# Substitutions in a nanobody against a YcfA family protein

The target was a bacterial YcfA family protein, or possibly one domain of it, and the binder was a 122-residue nanobody.

Target sequence: MQRDKSKVEKGLLTKGFRVNENDHHYFIYYTQECKKTTVKTKTSHTKKMKTISDHLLSQMAKQCRLTKSDFLDLIDCPLTQDKYEQILKDRDILK

Starting nanobody: QVQLVESGGGLVQAGASLRLSCAASGSFLLSSPSQVGWYRQAPGKQRELVAAILVATGRTNYADSVKGRFTISRDRAKNMVYLQMNSLKPEDTAVYYCNFFYFDNDELSQSWGQGTQVTVSS

Predicted complex (target, then binder):
């Protein structure tokens, strides 16, 4: 169960994540009030790697403080930024 | 590669308004999600996101410190993004940067403008 890297990255951008350019594409979650959070995940800079493996998707989900199923829903659209932010608040990850 | 040019900064009195513009080379007509953000950096402080707009949908987000005073908008026909800044305060003094995330042949890229100075005197 792998996903296209660009689709995962596009999903993250639409749900409030912003990129920092370093050794990897670091995606940091910013709240709807534009506050930078500690929630972050990453994808590879490597152009040859066009997909993200099932194992890496599970790691990204954990970094986003989600189950893998909820993470895929975040990327594939059904989980909205509003609901994601509420999950983070409910878990006391956001103040 | 998209190049960005900001304009509209200047020195103004508290309570005044300014409109910042960000002109992009090439086309904003992207089918994939792309995002324009206005960031600002005051002397001795970290750069912070002030406002963002998803180009395709028009959805916007604002920092609490500017909500109700600043409005981000886009004109897709002119490849322009604007930041209307009303009721300016001295704490709004900063260099304002336009930032654009886009996908070039499915490769994530971003562009930054050189910045435009906004100074608000009391």
């Amino acid at each position: 169960m792998q996903r296209d890297k660009s689709k995962v990255e596009k999903g993250l951008l639409t749900k409030g994540f912003r990129v920092n350019e370093n050794d990897h594409h670091y995606f940091i979650y910013y709240t709807q009030e534009c506050k930078k959070t500690t929630v972050k995940t990453k994808t590879s800079h490597t152009k040859k790697m066009k997909t993200i493996s099932d194992h890496l998707l599970s790691q990204m989900a954990k970094q986003c403080r989600l189950t893998k199923s909820d993470f895929l829903d975040l990327i594939d659209c059904p989980l909205t930024q509003d609901k994601y932010e509420q999950i983070l608040k409910d878990r006391d990850i956001l103040k | 590669q998209v190049q960005l040019v900001e304009s509209g900064g200047g020195l103004v009195q508290a309570g005044a308004s300014l409109r910042l513009s960000c002109a992009a080379s090439g086309s904003f007509l992207l089918s994939s999600p792309s995002q324009v953000g206005w960031y600002r950096q005051a002397p001795g402080k970290q750069r912070e996101l002030v406002a963002a707009i998803l180009v395709a949908t028009g959805r916007t987000n604002y920092a609490d410190s500017v909500k109700g005073r600043f409005t981000i908008s886009r004109d897709r026909a002119k490849n322009m993004v604007y930041l209307q800044m009303n009721s300016l305060k001295p704490e709004d003094t900063a260099v304002y940067y336009c930032n654009f995330f886009y996908f070039d042949n499915d490769e994530l890229s971003q562009s930054w403008g050189q910045g435009t100075q906004v100074t608000v005197s009391s």

Numbering is sequential along each chain and follows no antibody scheme. All structures and binding effects described here were inferred by computation, and none was observed experimentally.

The site combined a helix carrying S6, E9, K10 and L13 with strands carrying R18, V19, F27 and Y30, plus nearby loops. The starting nanobody laid F101, F103 and L108 of CDR3 across the helix and strands, while its Q35 hydrogen-bonded to target R18 and its R59 formed a salt bridge with target D82. Each step was made on, and compared with, the best design so far, called the working design.

## Step 1: L54I and L108Y

With L54I and L108Y, the binder was predicted to hold the target less firmly. Binder L108 had rested against target V19, H25 and F27, but the nanobody now docked differently, with Y108 on target K62, R65 and L66. Residue 54 went from grazing target T14 to lying against R91 and D92. Tyrosine may have been too large for the original patch, though neither substitution was isolated here.

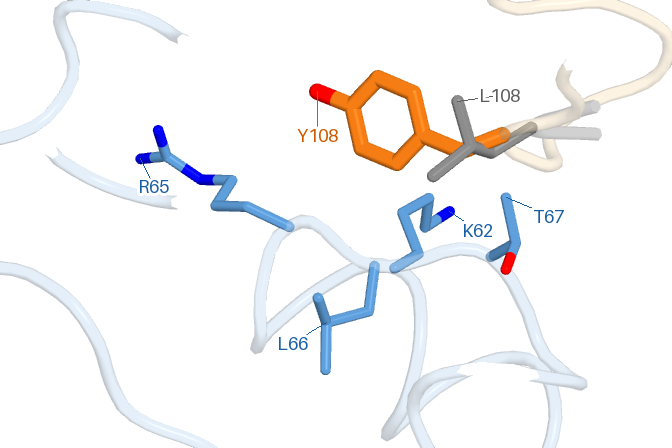
L108Y near target K62, R65 and L66, with the old binder laid onto the new pose (old side chain gray, new orange, target residues blue). Only one of the repeated predictions is pictured each time, with dashes for its possible hydrogen bonds; only those that persist from model to model count as bonds in the text.

## Step 2: L108H

Variant L108H was computed to be strongly affinity-lowering. No reliable docking emerged to replace the leucine's contacts with target V19, H25 and F27. A polar, flat imidazole was probably a poor stand-in for leucine on this largely hydrophobic surface.

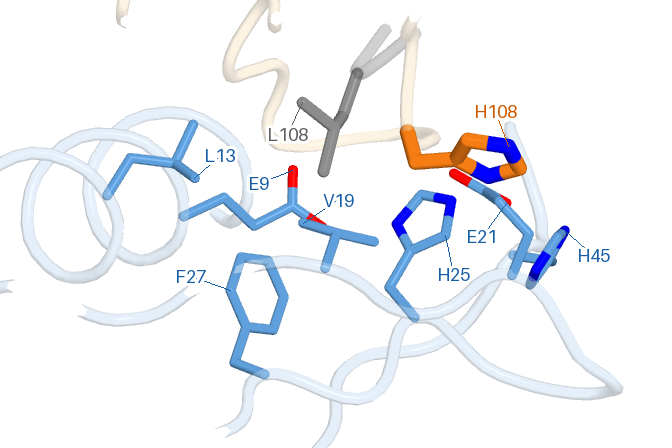
L108H overlaid on the earlier pose, near target L13, V19, H25 and F27.

## Step 3: F101Y and E107D

Engineering in F101Y and E107D gave the target a far looser predicted partner. Binder F101 had packed against target L13 and V19, and binder E107 against target K47, but the variant could not be placed with confidence. Either a hydroxyl among nonpolar groups or a shortened acidic side chain could have been responsible.

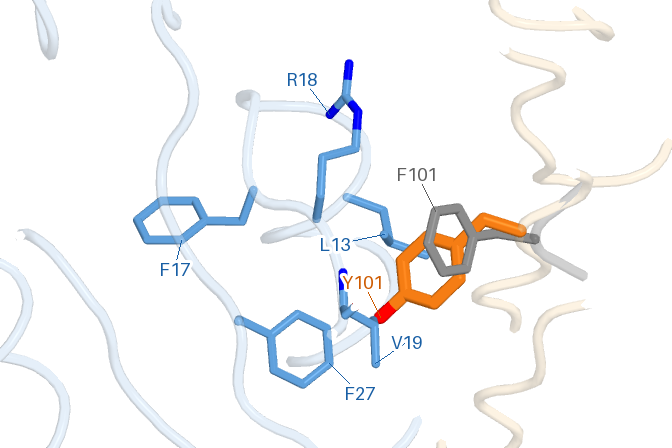
F101Y overlaid on the earlier pose, near target L13, R18 and V19.

## Step 4: P33V and E107D

As for P33V with E107D, the modelled binding was much looser. The contacts of binder P33 with target K10 and binder E107 with target K47 gave way to an uncertain arrangement. E107D had now appeared in both this setback and the last, which made it suspect, but it was never tried alone.

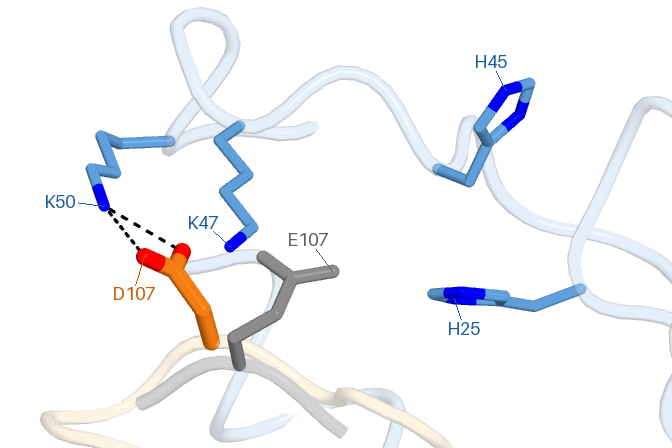
E107D beside target H25, H45, K47 and K50.

## Step 5: F101Y and F103L

Together, F101Y and F103L sharply lowered predicted affinity. Binder F103 had lain along the target helix over S6, E9, K10 and L13, sharing that leucine with binder F101. The variant found no convincing orientation. Leucine might cover the helix less well than a broad ring, although F101Y confounded that reading.

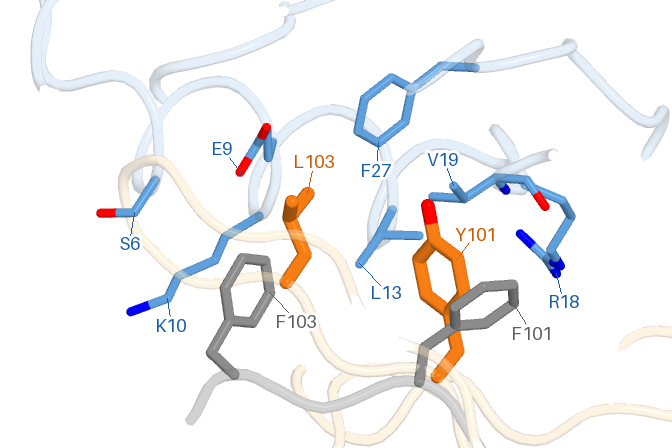
F103L and F101Y overlaid on the earlier pose, near target S6, E9, K10, L13 and V19.

## Step 6: P33K and R59L

With P33K and R59L, the binder was expected to hold the target far less firmly. Its placement was unresolved, but electrostatics suggested two causes. Lysine brought positive charge to a position facing target K10, and leucine could not keep the arginine's salt bridge to target D82.

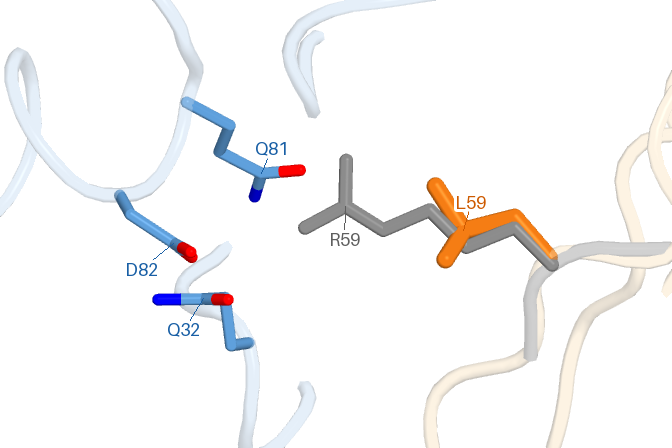
R59L overlaid on the earlier pose, near target Q32, Q81 and D82.

## Step 7: F101H and D106K

The F101H and D106K variant was modelled as strongly affinity-lowering. Binder D106 had touched target S6 and paired with K10, so reversing its charge plausibly turned attraction into repulsion. Histidine also made the side chain facing target L13 and V19 more polar. No dependable complex was available to distinguish these explanations.

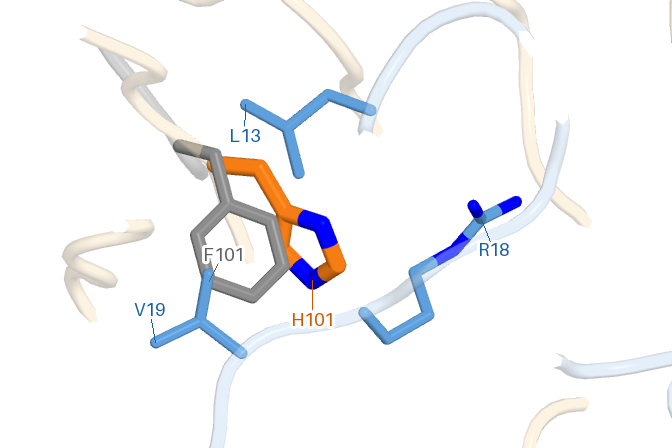
F101H overlaid on the earlier pose, near target L13, R18 and V19.

## Step 8: R59L and N61P

R59L and N61P made the nanobody a much looser partner in the prediction, with no settled binding mode. The arginine that paired with target D82 was again removed. Binder N61 had only brushed target Q32 and C34, but proline lacks a backbone amide hydrogen and may have disturbed the local fold.

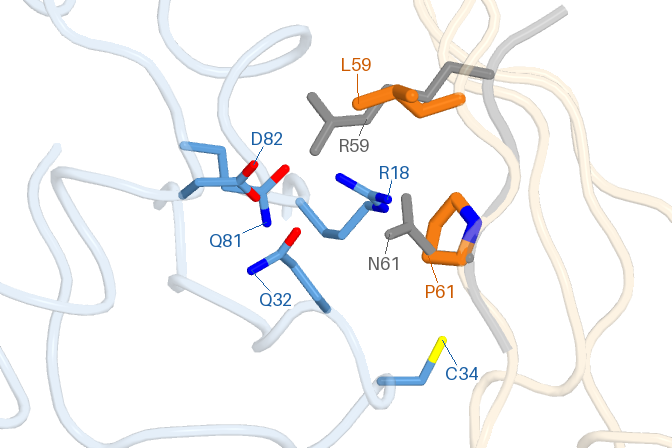
R59L and N61P overlaid on the earlier pose, near target Q32, C34 and D82.

## Step 9: F101W and D106A

For F101W with D106A, computed binding was far looser, and the starting nanobody remained the working design. The docking was again indeterminate. Tryptophan may have crowded target L13 and V19, while alanine gave up the salt bridge to target K10.

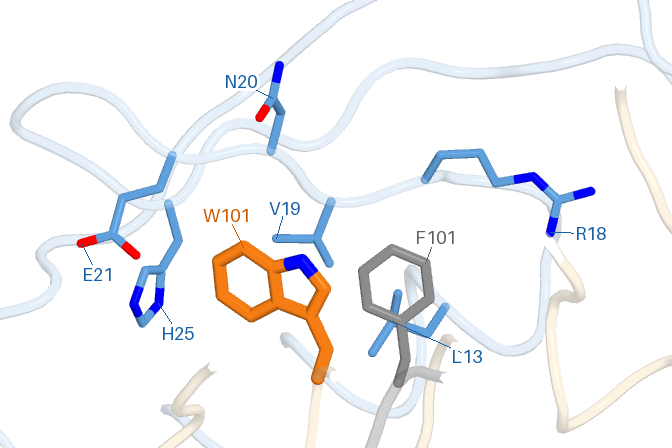
F101W beside target L13, R18, V19 and E21.

## Step 10: F101L and S109E

F101L and S109E raised predicted affinity, and both entered the working design. Binder L101 kept the contact with target L13 and leaned on R18 in place of V19. Binder E109 just reached target H24, where serine had made no consistent contact.

Elsewhere, binder Y39 gained a hydrogen bond to target R18, binder L49 packed against that arginine, and binder Q35 bonded to the backbone of target L13. Binder L108 lost target V19. A smaller, still nonpolar residue at 101 may have let the surfaces settle together, but the credit belonged to the pair.

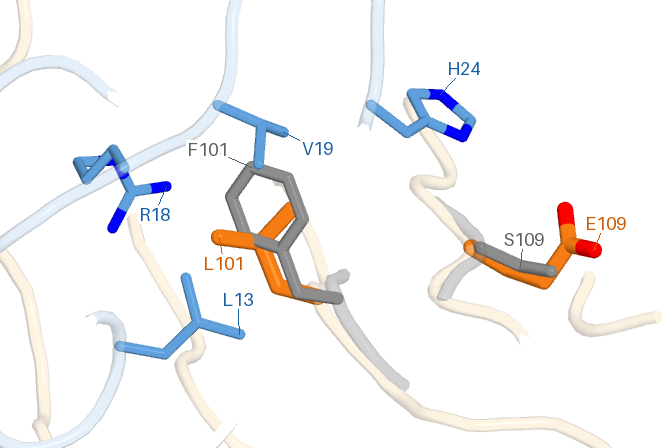
F101L and S109E beside target L13, R18, V19 and H24.

## Step 11: N99S

With N99S, the modelled binder held the target far less firmly. Binder N99 had hydrogen-bonded to target R18, whereas serine made no lasting contact. The nanobody shifted, losing the bonds from its Q35 and Y39 to target R18 and from Q35 to the target L13 backbone. New contacts with target Q81, C34 and K5 did not compensate. The asparagine seemed to support a whole polar network that the shorter serine could not.

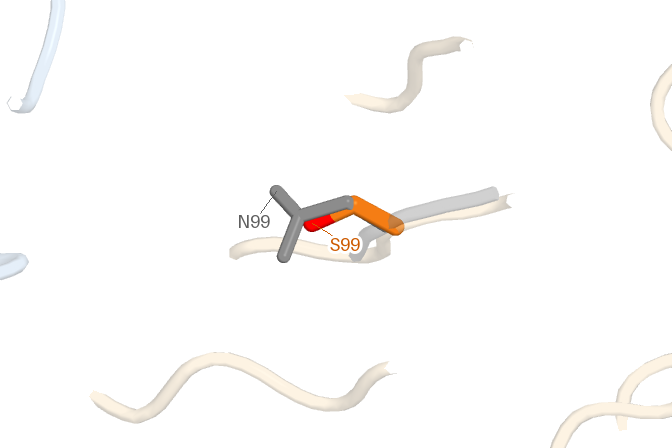
N99S, with the old binder laid onto the new pose.

## Step 12: P33V and E109Y

The P33V and E109Y variant was predicted to be affinity-enhancing and became the working design. Neither proline nor valine at 33 steadily touched the target in this background, and residue 109 exchanged a glancing contact with target H24 for one with K47. Binder Q35 gained packing against target L13, but the contacts did little to explain the improvement.

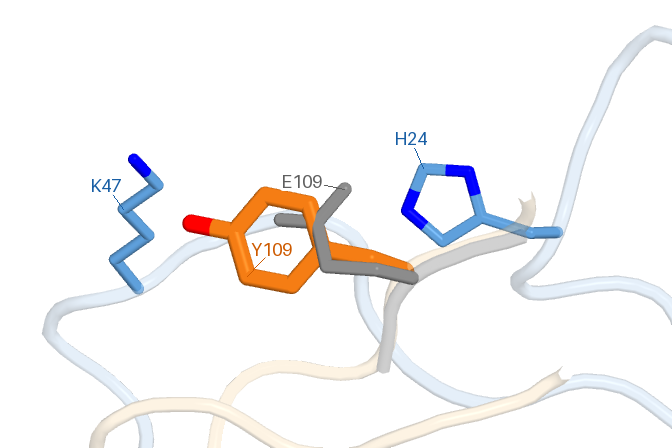
E109Y beside target H24 and K47.

## Step 13: S34Y and R59K

With S34Y and R59K built in, the target was expected to find an essentially unchanged partner, and neither was kept. Binder Y34 retained serine's contact with target L13 and added K10. Binder K59 still bonded to and packed against target Q32 but lost the salt bridge to D82. The gain and loss may have cancelled, or both may have mattered little.

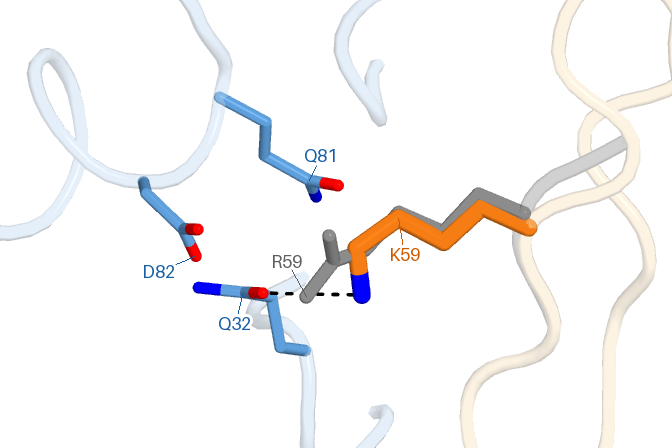
R59K beside target Q32, Q81 and D82.

## Step 14: V36L and L108A

In the case of V36L with L108A, predicted binding was much looser, and no trustworthy complex formed. Binder L108 had nestled against target L13, H24 and F27, its backbone hydrogen-bonded to H24, and alanine probably left that space underfilled. Binder V36 had scarcely met target R18, though enlarging it could have strained the nanobody itself.

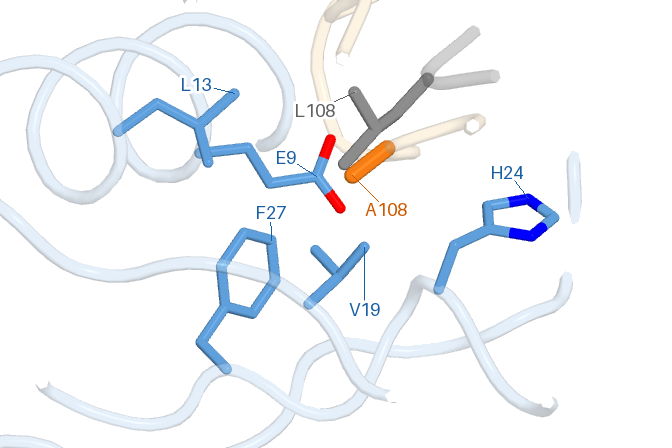
L108A overlaid on the earlier pose, near target L13, H24 and F27.

## Step 15: L54I

On its own, L54I raised computed affinity and was carried forward. Leucine had skimmed target L13, T14, G16 and Q81, whereas isoleucine packed against T14, although binder Q35 lost its packing on target L13. Branching closer to the backbone presumably suited the threonine's surface. This also pointed to L108Y as the likelier problem in step 1, albeit in a different background.

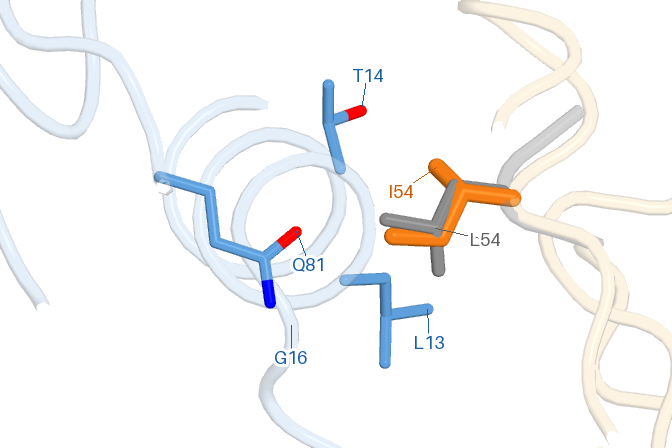
L54I beside target L13, T14, G16 and Q81.

## Step 16: L108I and Q110L

With L108I and Q110L, the binder's predicted hold was less firm. Binder I108 kept target H24 and F27 but traded L13 for E9 and V19. Binder L110 lay against target V19, E21 and H24, without glutamine's hydrogen bonds to the backbone of N20 and E21. Binder S34, L101 and F103 also lost packing. The new nonpolar contacts apparently did not repay these losses.

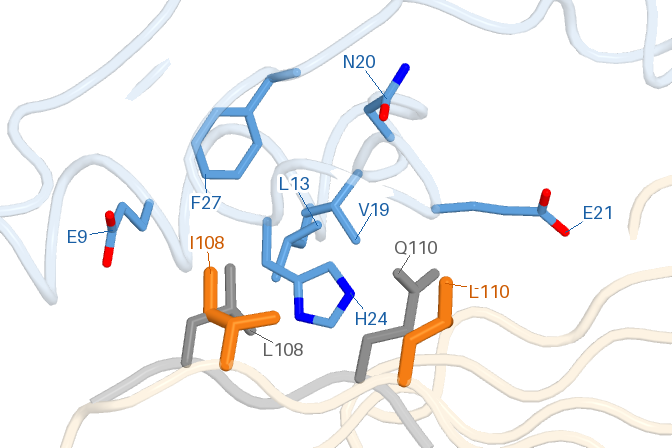
L108I and Q110L beside target L13, V19, N20, E21, H24 and F27.

## Step 17: I54V and Q110L

The I54V and Q110L variant was computed to be affinity-lowering. Binder V54 still met target T14, and binder L110 touched target V19 and E21, again without the backbone bonds. Packing on target L13 passed from binder S34 to Q35, while binder L101 and L108 lost their packing on target R18 and H24, respectively. Q110L, shared with step 16, was the likelier cause.

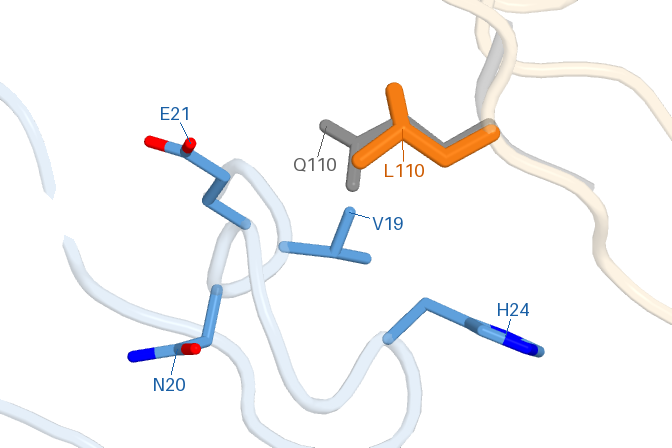
Q110L beside target V19, N20, E21 and H24.

## Step 18: Q110L

Q110L alone made a far looser predicted partner, so the working design stood. Leucine touched only target H24, abandoning V19 and the backbone of N20 and E21. Binder Q35 let go of target R18, and binder S34 of target L13, while contacts appeared at target Q81 and C34. Glutamine's amide probably pinned this edge of the interface. The contacts did not establish why the paired substitutions had cost less.

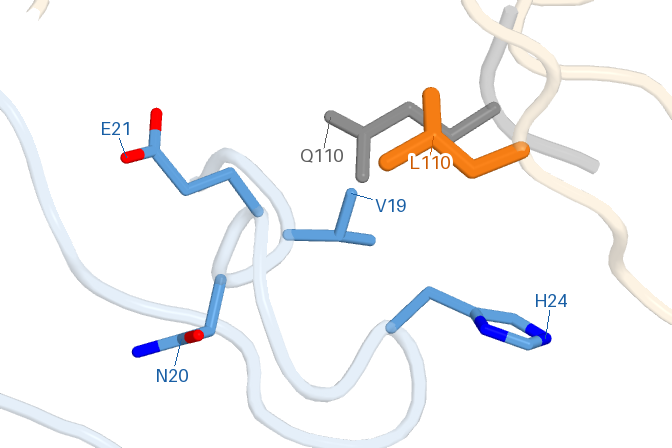
Q110L with target V19, N20, E21 and H24 around it.

## The final design and what the target favors

The best design came from step 15. It differed from the start by P33V, L54I, F101L and S109Y, and was predicted to bind far better, with a confidently modelled interface.

Final nanobody: QVQLVESGGGLVQAGASLRLSCAASGSFLLSSVSQVGWYRQAPGKQRELVAAIIVATGRTNYADSVKGRFTISRDRAKNMVYLQMNSLKPEDTAVYYCNFLYFDNDELYQSWGQGTQVTVSS

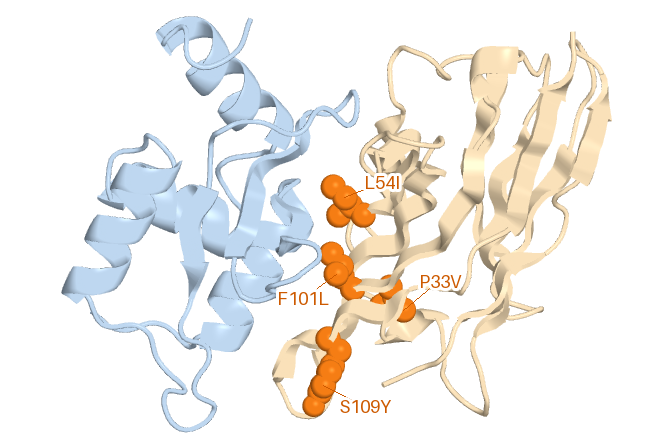
The whole final complex, with the target pale blue, the binder pale orange and the side chains that differ from the start as orange spheres.

The predictions favored a binder that surrounded target R18 with hydrogen-bonding side chains, here Q35, Y39 and N99, and that used Q110 to grip the backbone of target N20 and E21. Beside these anchors they favored closely fitted hydrophobic residues: L101 against target L13, R18 and V19, F103 along the helix, L108 against target L13, H24 and F27, and I54 on target T14. Complementary charges completed the interface, pairing binder R47, R59 and K67 with target E21, D82 and E33, respectively, although the D82 bridge was dispensable when R59K came with S34Y.

Single substitutions gave the clearest guidance, favoring isoleucine over leucine at binder position 54 and disfavoring serine at 99, histidine at 108 and leucine at 110. Less certainly, because the evidence came from pairs, the predictions argued against polar or larger rings at 101, other replacements for L108, shrinking F103 or E107, leucine at 59, and removing the acid at 106.